# Fitting a minibinder to very short patch repair endonuclease

A surface that mixes oily patches with charged side chains poses an awkward problem. A binder has to cover the hydrocarbon while leaving each charge and backbone polar group with either water or a new partner. This site on very short patch repair endonuclease presents that mixture along a helix and the edge of a neighboring strand.

Target sequence: MPARLGPPPEPSSAAVSRSMKGNKARNTKPELELRRLLREAGYPGYRLHWKKAPGHPDIAYPGRRVAIFVNGCYWHRCPHCRPPSPKANSQFWERKFELNQERDARKQRELEEAEWTVLVVWECELREEPNRVLAVILGVLGRKR

Starting minibinder: MTEKELIKEARRIARELRENGDNDPYKIIPVPEPNGKFKVVIDYPGFAVELKESGTIKLRRKQ

Predicted starting complex, target first:
């Protein structure tokens, strides 16, 4: 069984420090960009971090039962970017990332059990192909409730 | 969602992708999963969209 997580160690580099500072903030840059795209596409009626949805998704359309998570690649361990892990204190960071992934999976499962559709958007995908990400979301939002 | 409902959702997503410029040929592939559930993959040359029976939808780039 993994040990309980202690306080975080000092960052090993400026790049790691910047990633750590941005991982818990609401209204991240990719979240703001996706919200803009959704408004411009004619879907401004979302709720942000809506308390009544399991897992408090970043963006929710309650009437459509659609939940959107906008995942930062570093913190949520994007499988496409494969972001580097800190080399210093690697066992601590491995456990920290595991706990984050377990929490992400739990939020998704809770929403699915409540019959929500869950869209997971990675910041790298949104950065590189914003219109493609938007098109997938629009395909989901355009179905009848 | 049933496999039939997933395929219908996949076709809707593919239609939206075409309207936004993704005009490459694609296939819609139902894939059984080890847990007895299904997923449906919209398979494009450079990316894929996975729709799971559980309700999770993911866009995936290809390496």
């Amino acid at each position: 069984m993994p040990a309980r997580l202690g306080p975080p160690p000092e960052p090993s580099s400026a790049a790691v420090s910047r990633s750590m500072k941005g991982n818990k903030a609401r209204n991240t840059k990719p979240e703001l960009e996706l919200r803009r795209l959704l408004r411009e596409a004619g879907y401004p009626g979302y709720r942000l971090h809506w308390k009544k949805a399991p897992g408090h998704p970043d963006i929710a359309y309650p009437g459509r039962r659609v939940a959107i998570f906008v995942n930062g690649c570093y913190w949520h361990r994007c499988p496409h970017c494969r972001p580097p892990s800190p080399k210093a204190n690697s066992q601590f960071w491995e456990r920290k990332f595991e706990l984050n992934q377990e929490r992400d999976a739990r939020k998704q499962r809770e929403l699915e059990e409540a019959e929500w559709t869950v869209l997971v958007v990675w910041e790298c995908e949104l950065r590189e192909e914003p219109n493609r990400v938007l098109a997938v979301i629009l395909g989901v939002l355009g179905r009848k409730r | 969602m049933t496999e039939k409902e997933l395929i219908k959702e996949a076709r809707r997503i593919a239609r939206e992708l075409r309207e936004n410029g993704d005009n490459d040929p694609y296939k819609i592939i139902p894939v059984p999963e080890p847990n007895g559930k299904f997923k449906v993959v919209i398979d494009y040359p450079g990316f894929a969209v996975e729709l799971k029976e559980s309700g999770t939808i993911k866009l995936r780039r290809k390496q």

All structures and binding effects described here are computed predictions, not laboratory measurements. Each step mutates the working design, meaning the best binder so far, and is compared with it. In what follows, residues numbered up to 63 are the binder's, and higher numbers are the target's.

## Step 1: Phe47→Lys + Thr56→Ile

Phe47, on the binder's third strand, rests against the target's Arg132, while Thr56, on the fourth, hydrogen-bonds to Glu112. The pair scores below the starting design. No reliable binding arrangement emerges. Lysine may repel Arg132, and isoleucine cannot keep the hydrogen bond, but these effects are not separated.

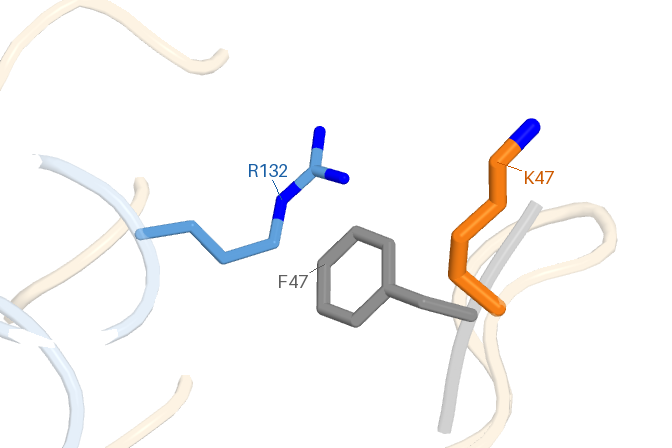
Phe47→Lys overlaid on the earlier pose near Arg132, with the old side chain gray, the new one orange and target residues blue. In every panel, a dashed line is a polar contact in that particular model; only those that persist from model to model count as bonds in the text.

## Step 2: Arg12→Ser

From the binder's helix, Arg12 reaches Gly139 and Arg143. Serine scores below it and leaves the binder's placement uncertain, probably because it is too short to span the same gap.

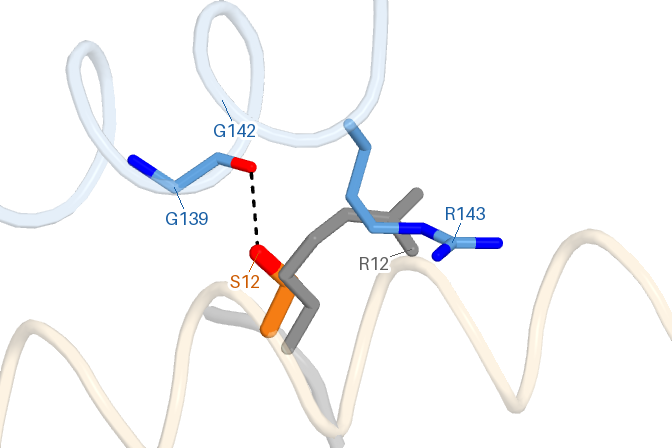
Arg12→Ser beside the target's Gly139, Gly142 and Arg143.

## Step 3: Phe47→Gln + Gln63→Phe

Phe47 lies against Arg132, and Gln63, at the binder's tail, only grazes His80. This variant scores below the working design, with no dependable pose. A ring at the tail may be poor compensation for one removed from the interface.

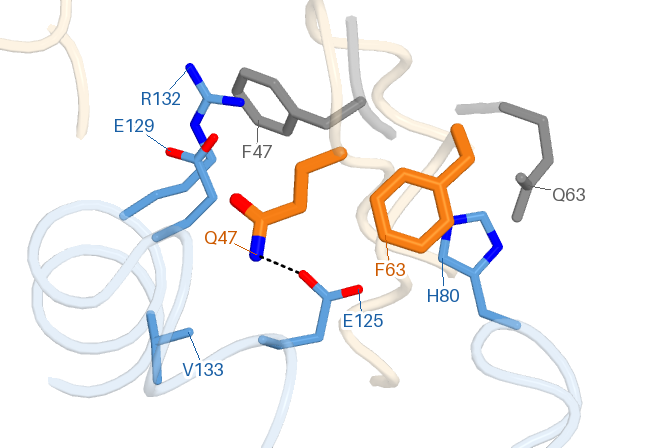
Phe47→Gln + Gln63→Phe with the target's His80, Glu125, Glu129, Arg132 and Val133.

## Step 4: Thr56→Leu + Ile57→Val

Thr56 hydrogen-bonds to Glu112. Its neighbor Ile57 touches Thr117 and Leu119 and pairs its backbone with Val118 and Val120. Together the mutations score far above the start, and both are carried forward.

Leu56 trades the hydrogen bond for contact with Gln108 and Val118. Val57 keeps the backbone bond to Val118 and meets Leu119 and Val140, while Arg12 now reaches Gly142. Better nonpolar cover of the target's strand is a plausible reason, though this step alone cannot credit either mutation.

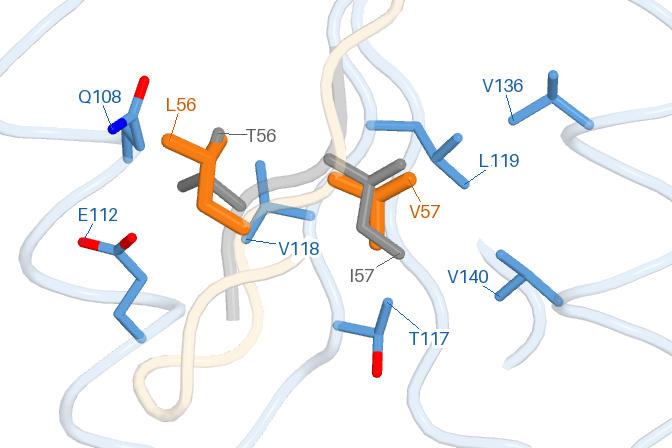
Thr56→Leu + Ile57→Val among target residues including Gln108, Glu112, Val118, Leu119 and Val140.

## Step 5: Glu16→Asp + Phe47→Asp

Glu16, on the helix, contacts Ala135, Leu138 and Gly139, and Phe47 covers Arg132. With two aspartates, the binder scores far below the working design and cannot be placed reliably. Aspartate suits helices poorly, and its charge may be no substitute for a ring, even beside arginine.

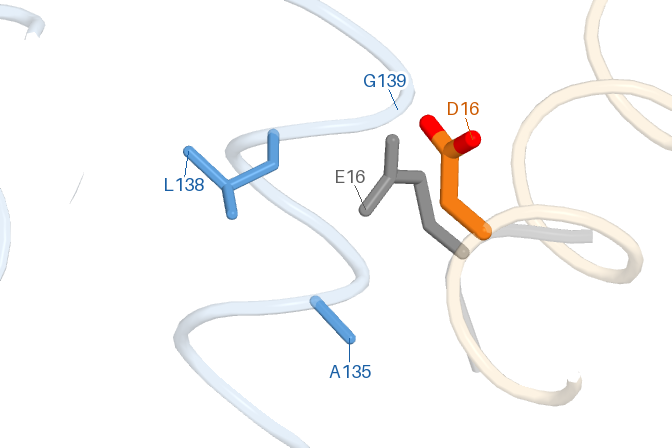
Glu16→Asp overlaid on the earlier pose near Ala135, Leu138 and Gly139.

## Step 6: Leu17→Phe

Leu17 nestles among Arg132, Ala135 and Val136, where the two helices meet. Phenylalanine scores far below leucine here. The prediction offers no trustworthy pose, but the rigid ring is probably too bulky for this space.

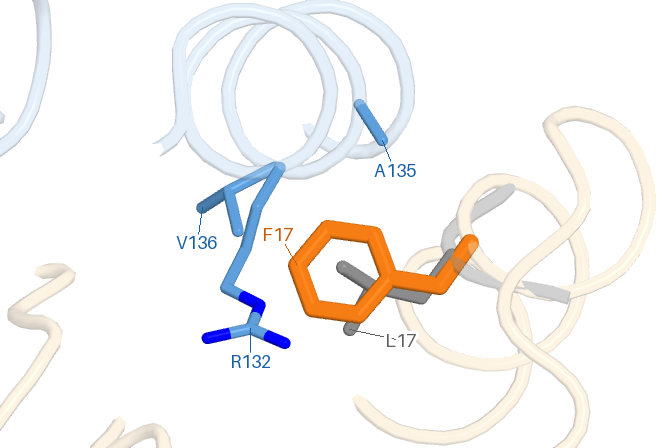
Leu17→Phe overlaid on the earlier pose near Arg132, Ala135 and Val136.

## Step 7: Asp22→Leu + Val57→Ile

Asp22 forms a salt bridge from a binder loop to Arg132, and Val57 touches Leu119 and Val140. The result scores far below the working design.

Leu22 finds no stable partner. Ile57 regains Thr117 and the Val120 backbone bond, but Arg12 loses Gly139 and Gly142, and Leu56 loses Gln108. The missing salt bridge is the likelier cause, though it is not tested alone.

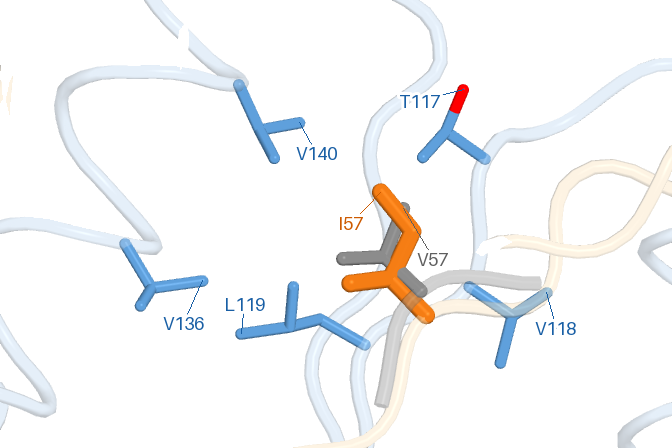
Val57→Ile with the target's Thr117, Val118, Leu119, Val136 and Val140.

## Step 8: Val49→Phe + Ser54→Thr

Val49, on the third strand, meets Val136, while loop residue Ser54 hydrogen-bonds to Glu112. Enlarging both gives a variant that scores far below the working design and has no settled pose. Threonine retains a hydroxyl, so crowding by Phe49 seems the stronger suspect.

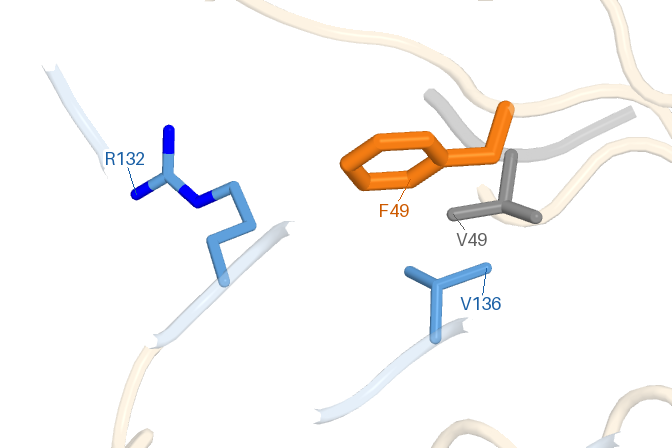
Val49→Phe overlaid on the earlier pose near Arg132 and Val136.

## Step 9: Arg12→Lys + Leu56→Ile

Arg12 lies along Gly139, Gly142 and Arg143, and Leu56 contacts Gln108 and Val118. These conservative swaps score far below the working design, leaving the complex poorly defined. Lysine lacks arginine's broad, flat tip, and isoleucine branches closer to the backbone than leucine. Either difference could spoil the fit.

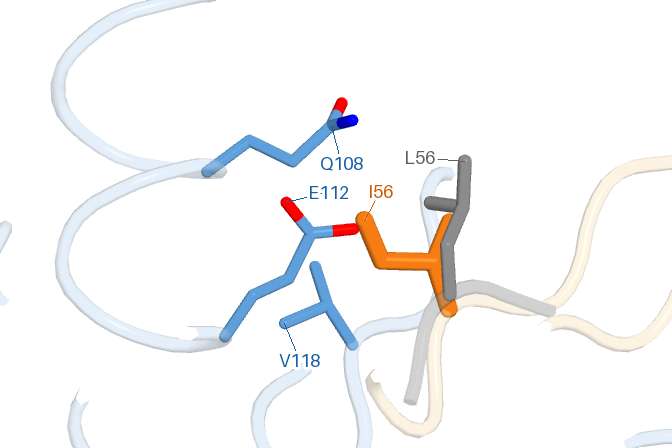
Leu56→Ile overlaid on the earlier pose near Gln108, Glu112 and Val118.

## Step 10: Arg61→Ser

Near the end of the fourth strand, Arg61 leans on His80 and forms a salt bridge with Glu128. Serine scores far below it. Ser61 merely brushes His80 and Glu125, and the distant Arg12 loses Gly139 and Gly142. Arginine's reach and charge probably help hold the whole binder in position.

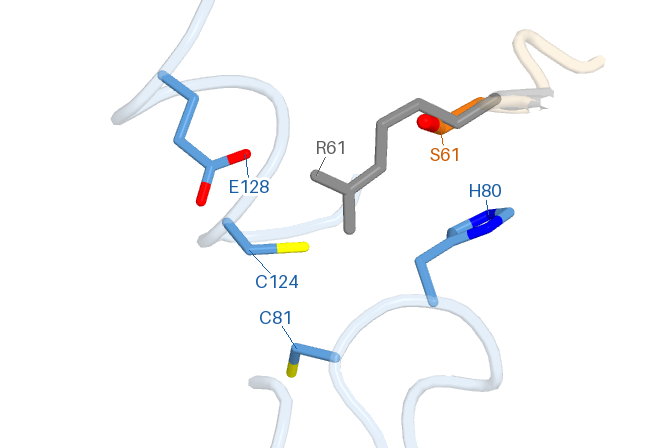
Arg61→Ser beside the target's His80, Cys81, Cys124 and Glu128.

## Step 11: Val57→Ile + Leu59→Pro

Val57 pairs with the backbone of Val118, and Leu59, further along the strand, touches Glu125 and Arg132. The combination scores far below the working design, without a credible pose. Proline lacks a backbone NH and restricts the chain's shape, so it likely distorts this strand.

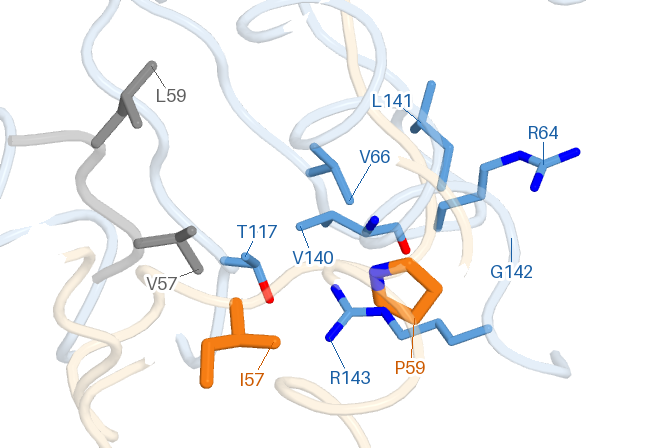
Val57→Ile + Leu59→Pro overlaid on the earlier pose, with target residues including Arg64, Val66, Thr117 and Val140.

## Step 12: Glu16→Ala

Glu16 holds a charged side chain against Ala135, Leu138 and Gly139. Alanine scores above it and joins the working design. Ala16 makes only light contact with Ala135 and Gly139, so added packing does not explain the gain. Alanine may instead steady the helix and avoid stripping water from an unpaired charge.

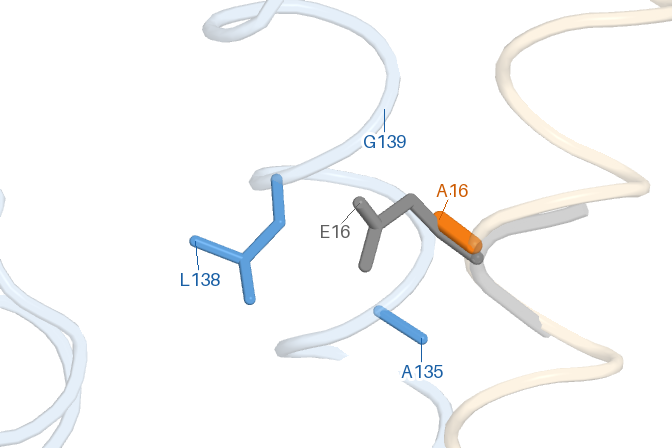
Glu16→Ala facing the target's Ala135, Leu138 and Gly139.

## Step 13: Asp22→Glu + Ser54→Lys

Both loop residues have polar partners: Arg132 for Asp22, Glu112 for Ser54. Their replacements score below the working design. Glu22 preserves the salt bridge, whereas Lys54 touches Glu112 without a hydrogen bond or salt bridge. Losing serine's bond may be the cost, although the longer Glu22 could contribute.

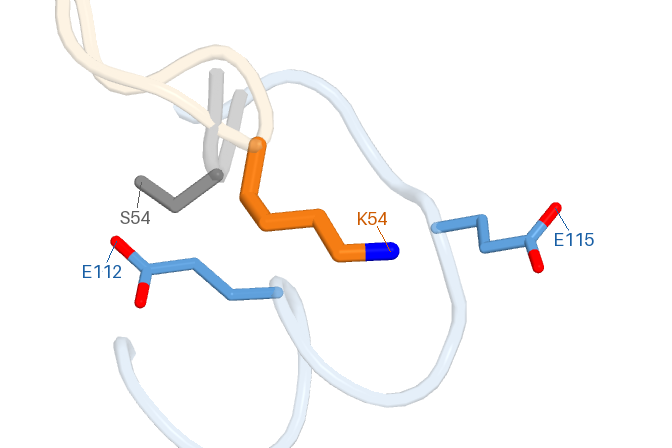
Ser54→Lys near the target's Glu112 and Glu115.

## Step 14: Phe47→Trp + Leu59→Trp

Phe47 and Leu59 both contact Arg132, and Leu59 also meets Glu125 and Val133. The double tryptophan scores far below the working design. Both rings still reach Arg132, but Trp59 exchanges Glu125 for Glu129, and Arg12 loses Gly142. These modest shifts do not fully explain the drop, which may reflect excess bulk.

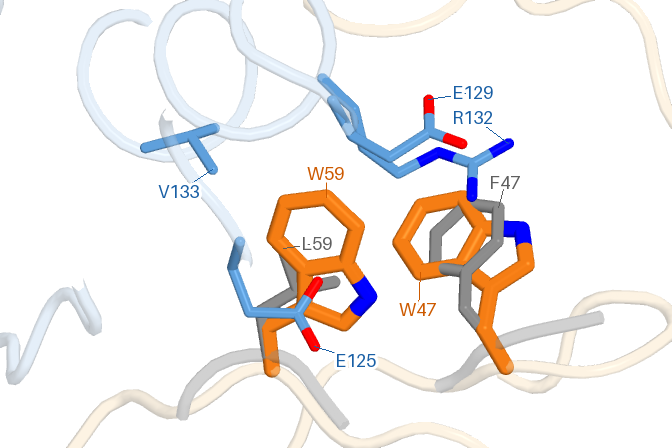
Phe47→Trp + Leu59→Trp around Glu125, Glu129, Arg132 and Val133.

## Step 15: Ile13→Met + Asp22→Tyr

Helix residue Ile13 sits against Val136, Gly139 and Val140, while Asp22 pairs with Arg132. This variant scores far below the working design.

Met13 keeps the same partners, but Tyr22 makes no lasting contact. Leu17 also loses Arg132, and Arg12 slips from Gly139 and Gly142. As in step 7, suspicion falls on the lost salt bridge.

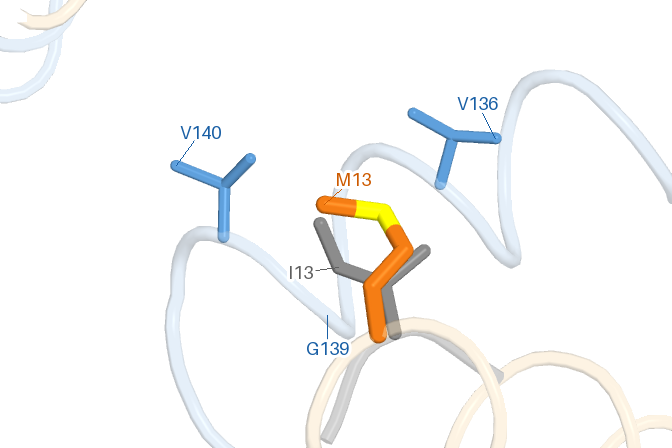
Ile13→Met against the target's Val136, Gly139 and Val140.

## Step 16: Ala16→Glu + Phe47→Arg

Ala16 skims Ala135 and Gly139, and Phe47 flanks Arg132. Mutating both yields a binder that scores far below the working design and has no clear placement. Glutamate reverses step 12, and Arg47 probably adds repulsion from Arg132.

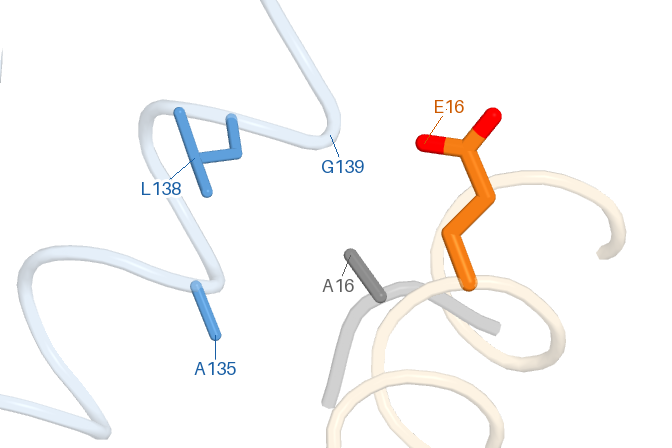
Ala16→Glu overlaid on the earlier pose near Ala135, Leu138 and Gly139.

## Step 17: Val57→Ile

Val57 contacts Leu119 and Val140 and bonds to the Val118 backbone. Isoleucine scores about level with it, so valine stays.

Ile57 gains Thr117 and the Val120 backbone bond but gives up Val140, and the binder's helix loses some contact with Gly142 and Arg143. The tie suggests that Leu56 drives the gain in step 4, and that Leu22 and Pro59 drive the losses in steps 7 and 11.

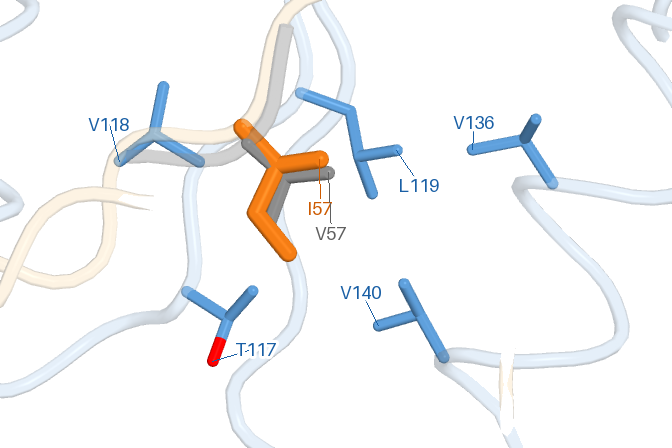
Val57→Ile beside Thr117, Val118, Leu119, Val136 and Val140.

## Step 18: Glu9→Leu + Val57→Ile

Glu9, on the helix, forms a salt bridge with Arg143, and Val57 lies against Leu119 and Val140. The pair scores above the working design, and both mutations are kept.

Leu9 only grazes Gly139 and Val140. Ile57 touches Thr117, Leu119 and Val140 and bonds to the Val118 and Val120 backbone. Arg12 leaves Arg143 and hydrogen-bonds to the backbone of Gly139 and Val140. Since Ile57 alone is neutral, Leu9 probably makes the difference, perhaps by letting Arg12 reposition.

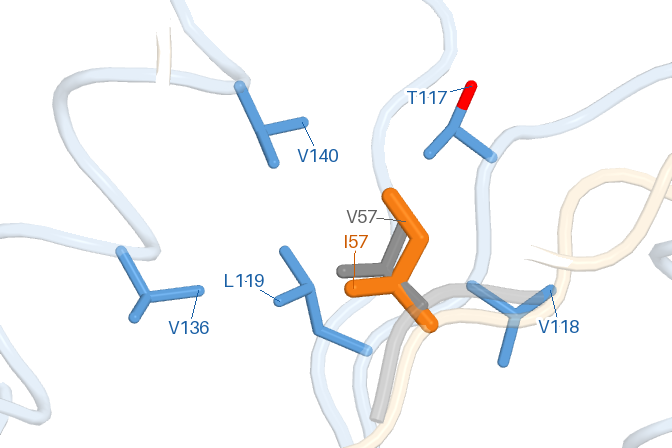
Val57→Ile shown with Thr117, Val118, Leu119, Val136 and Val140.

## The best design

The best variant combines Glu9→Leu + Glu16→Ala + Thr56→Leu, with position 57 back to isoleucine. It scores far above the start, and its interface is predicted with confidence.

Final sequence: MTEKELIKLARRIARALRENGDNDPYKIIPVPEPNGKFKVVIDYPGFAVELKESGLIKLRRKQ

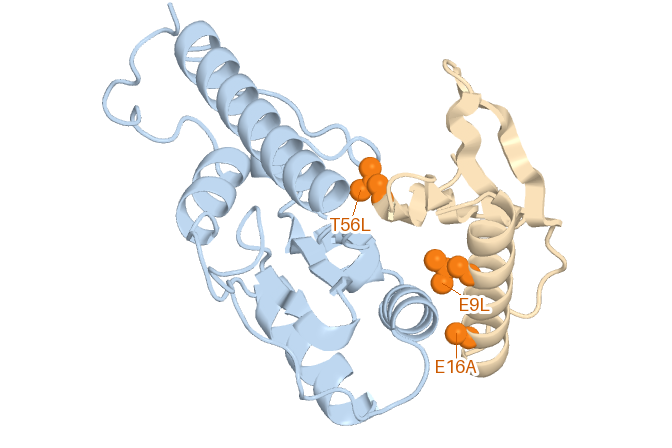
The final complex, with the target pale blue, the binder pale orange and side chains that differ from the start as orange spheres.

## What this target wants

The predictions favor a binder strand that pairs with the target's Val118 and Val120, carrying leucine at 56, isoleucine or valine at 57, and leucine at 59. Against the target's helix, they favor modest nonpolar side chains: Ile13, Ala16, Leu17 and Val49, with Leu9 at the edge.

Polar residues fare best with specific partners. Arg12 bonds to the target's backbone, Ser54 to Glu112, and Arg61 to Glu128, while Asp22 meets the charge of Arg132 and Phe47 lies alongside it.

The predictions disfavor shortening either arginine to serine or enlarging Leu17 to phenylalanine. Less directly, because the evidence comes from paired mutations, they also argue against removing the acid at 22, replacing Phe47, adding large rings at 49 or 59, and putting proline in the pairing strand.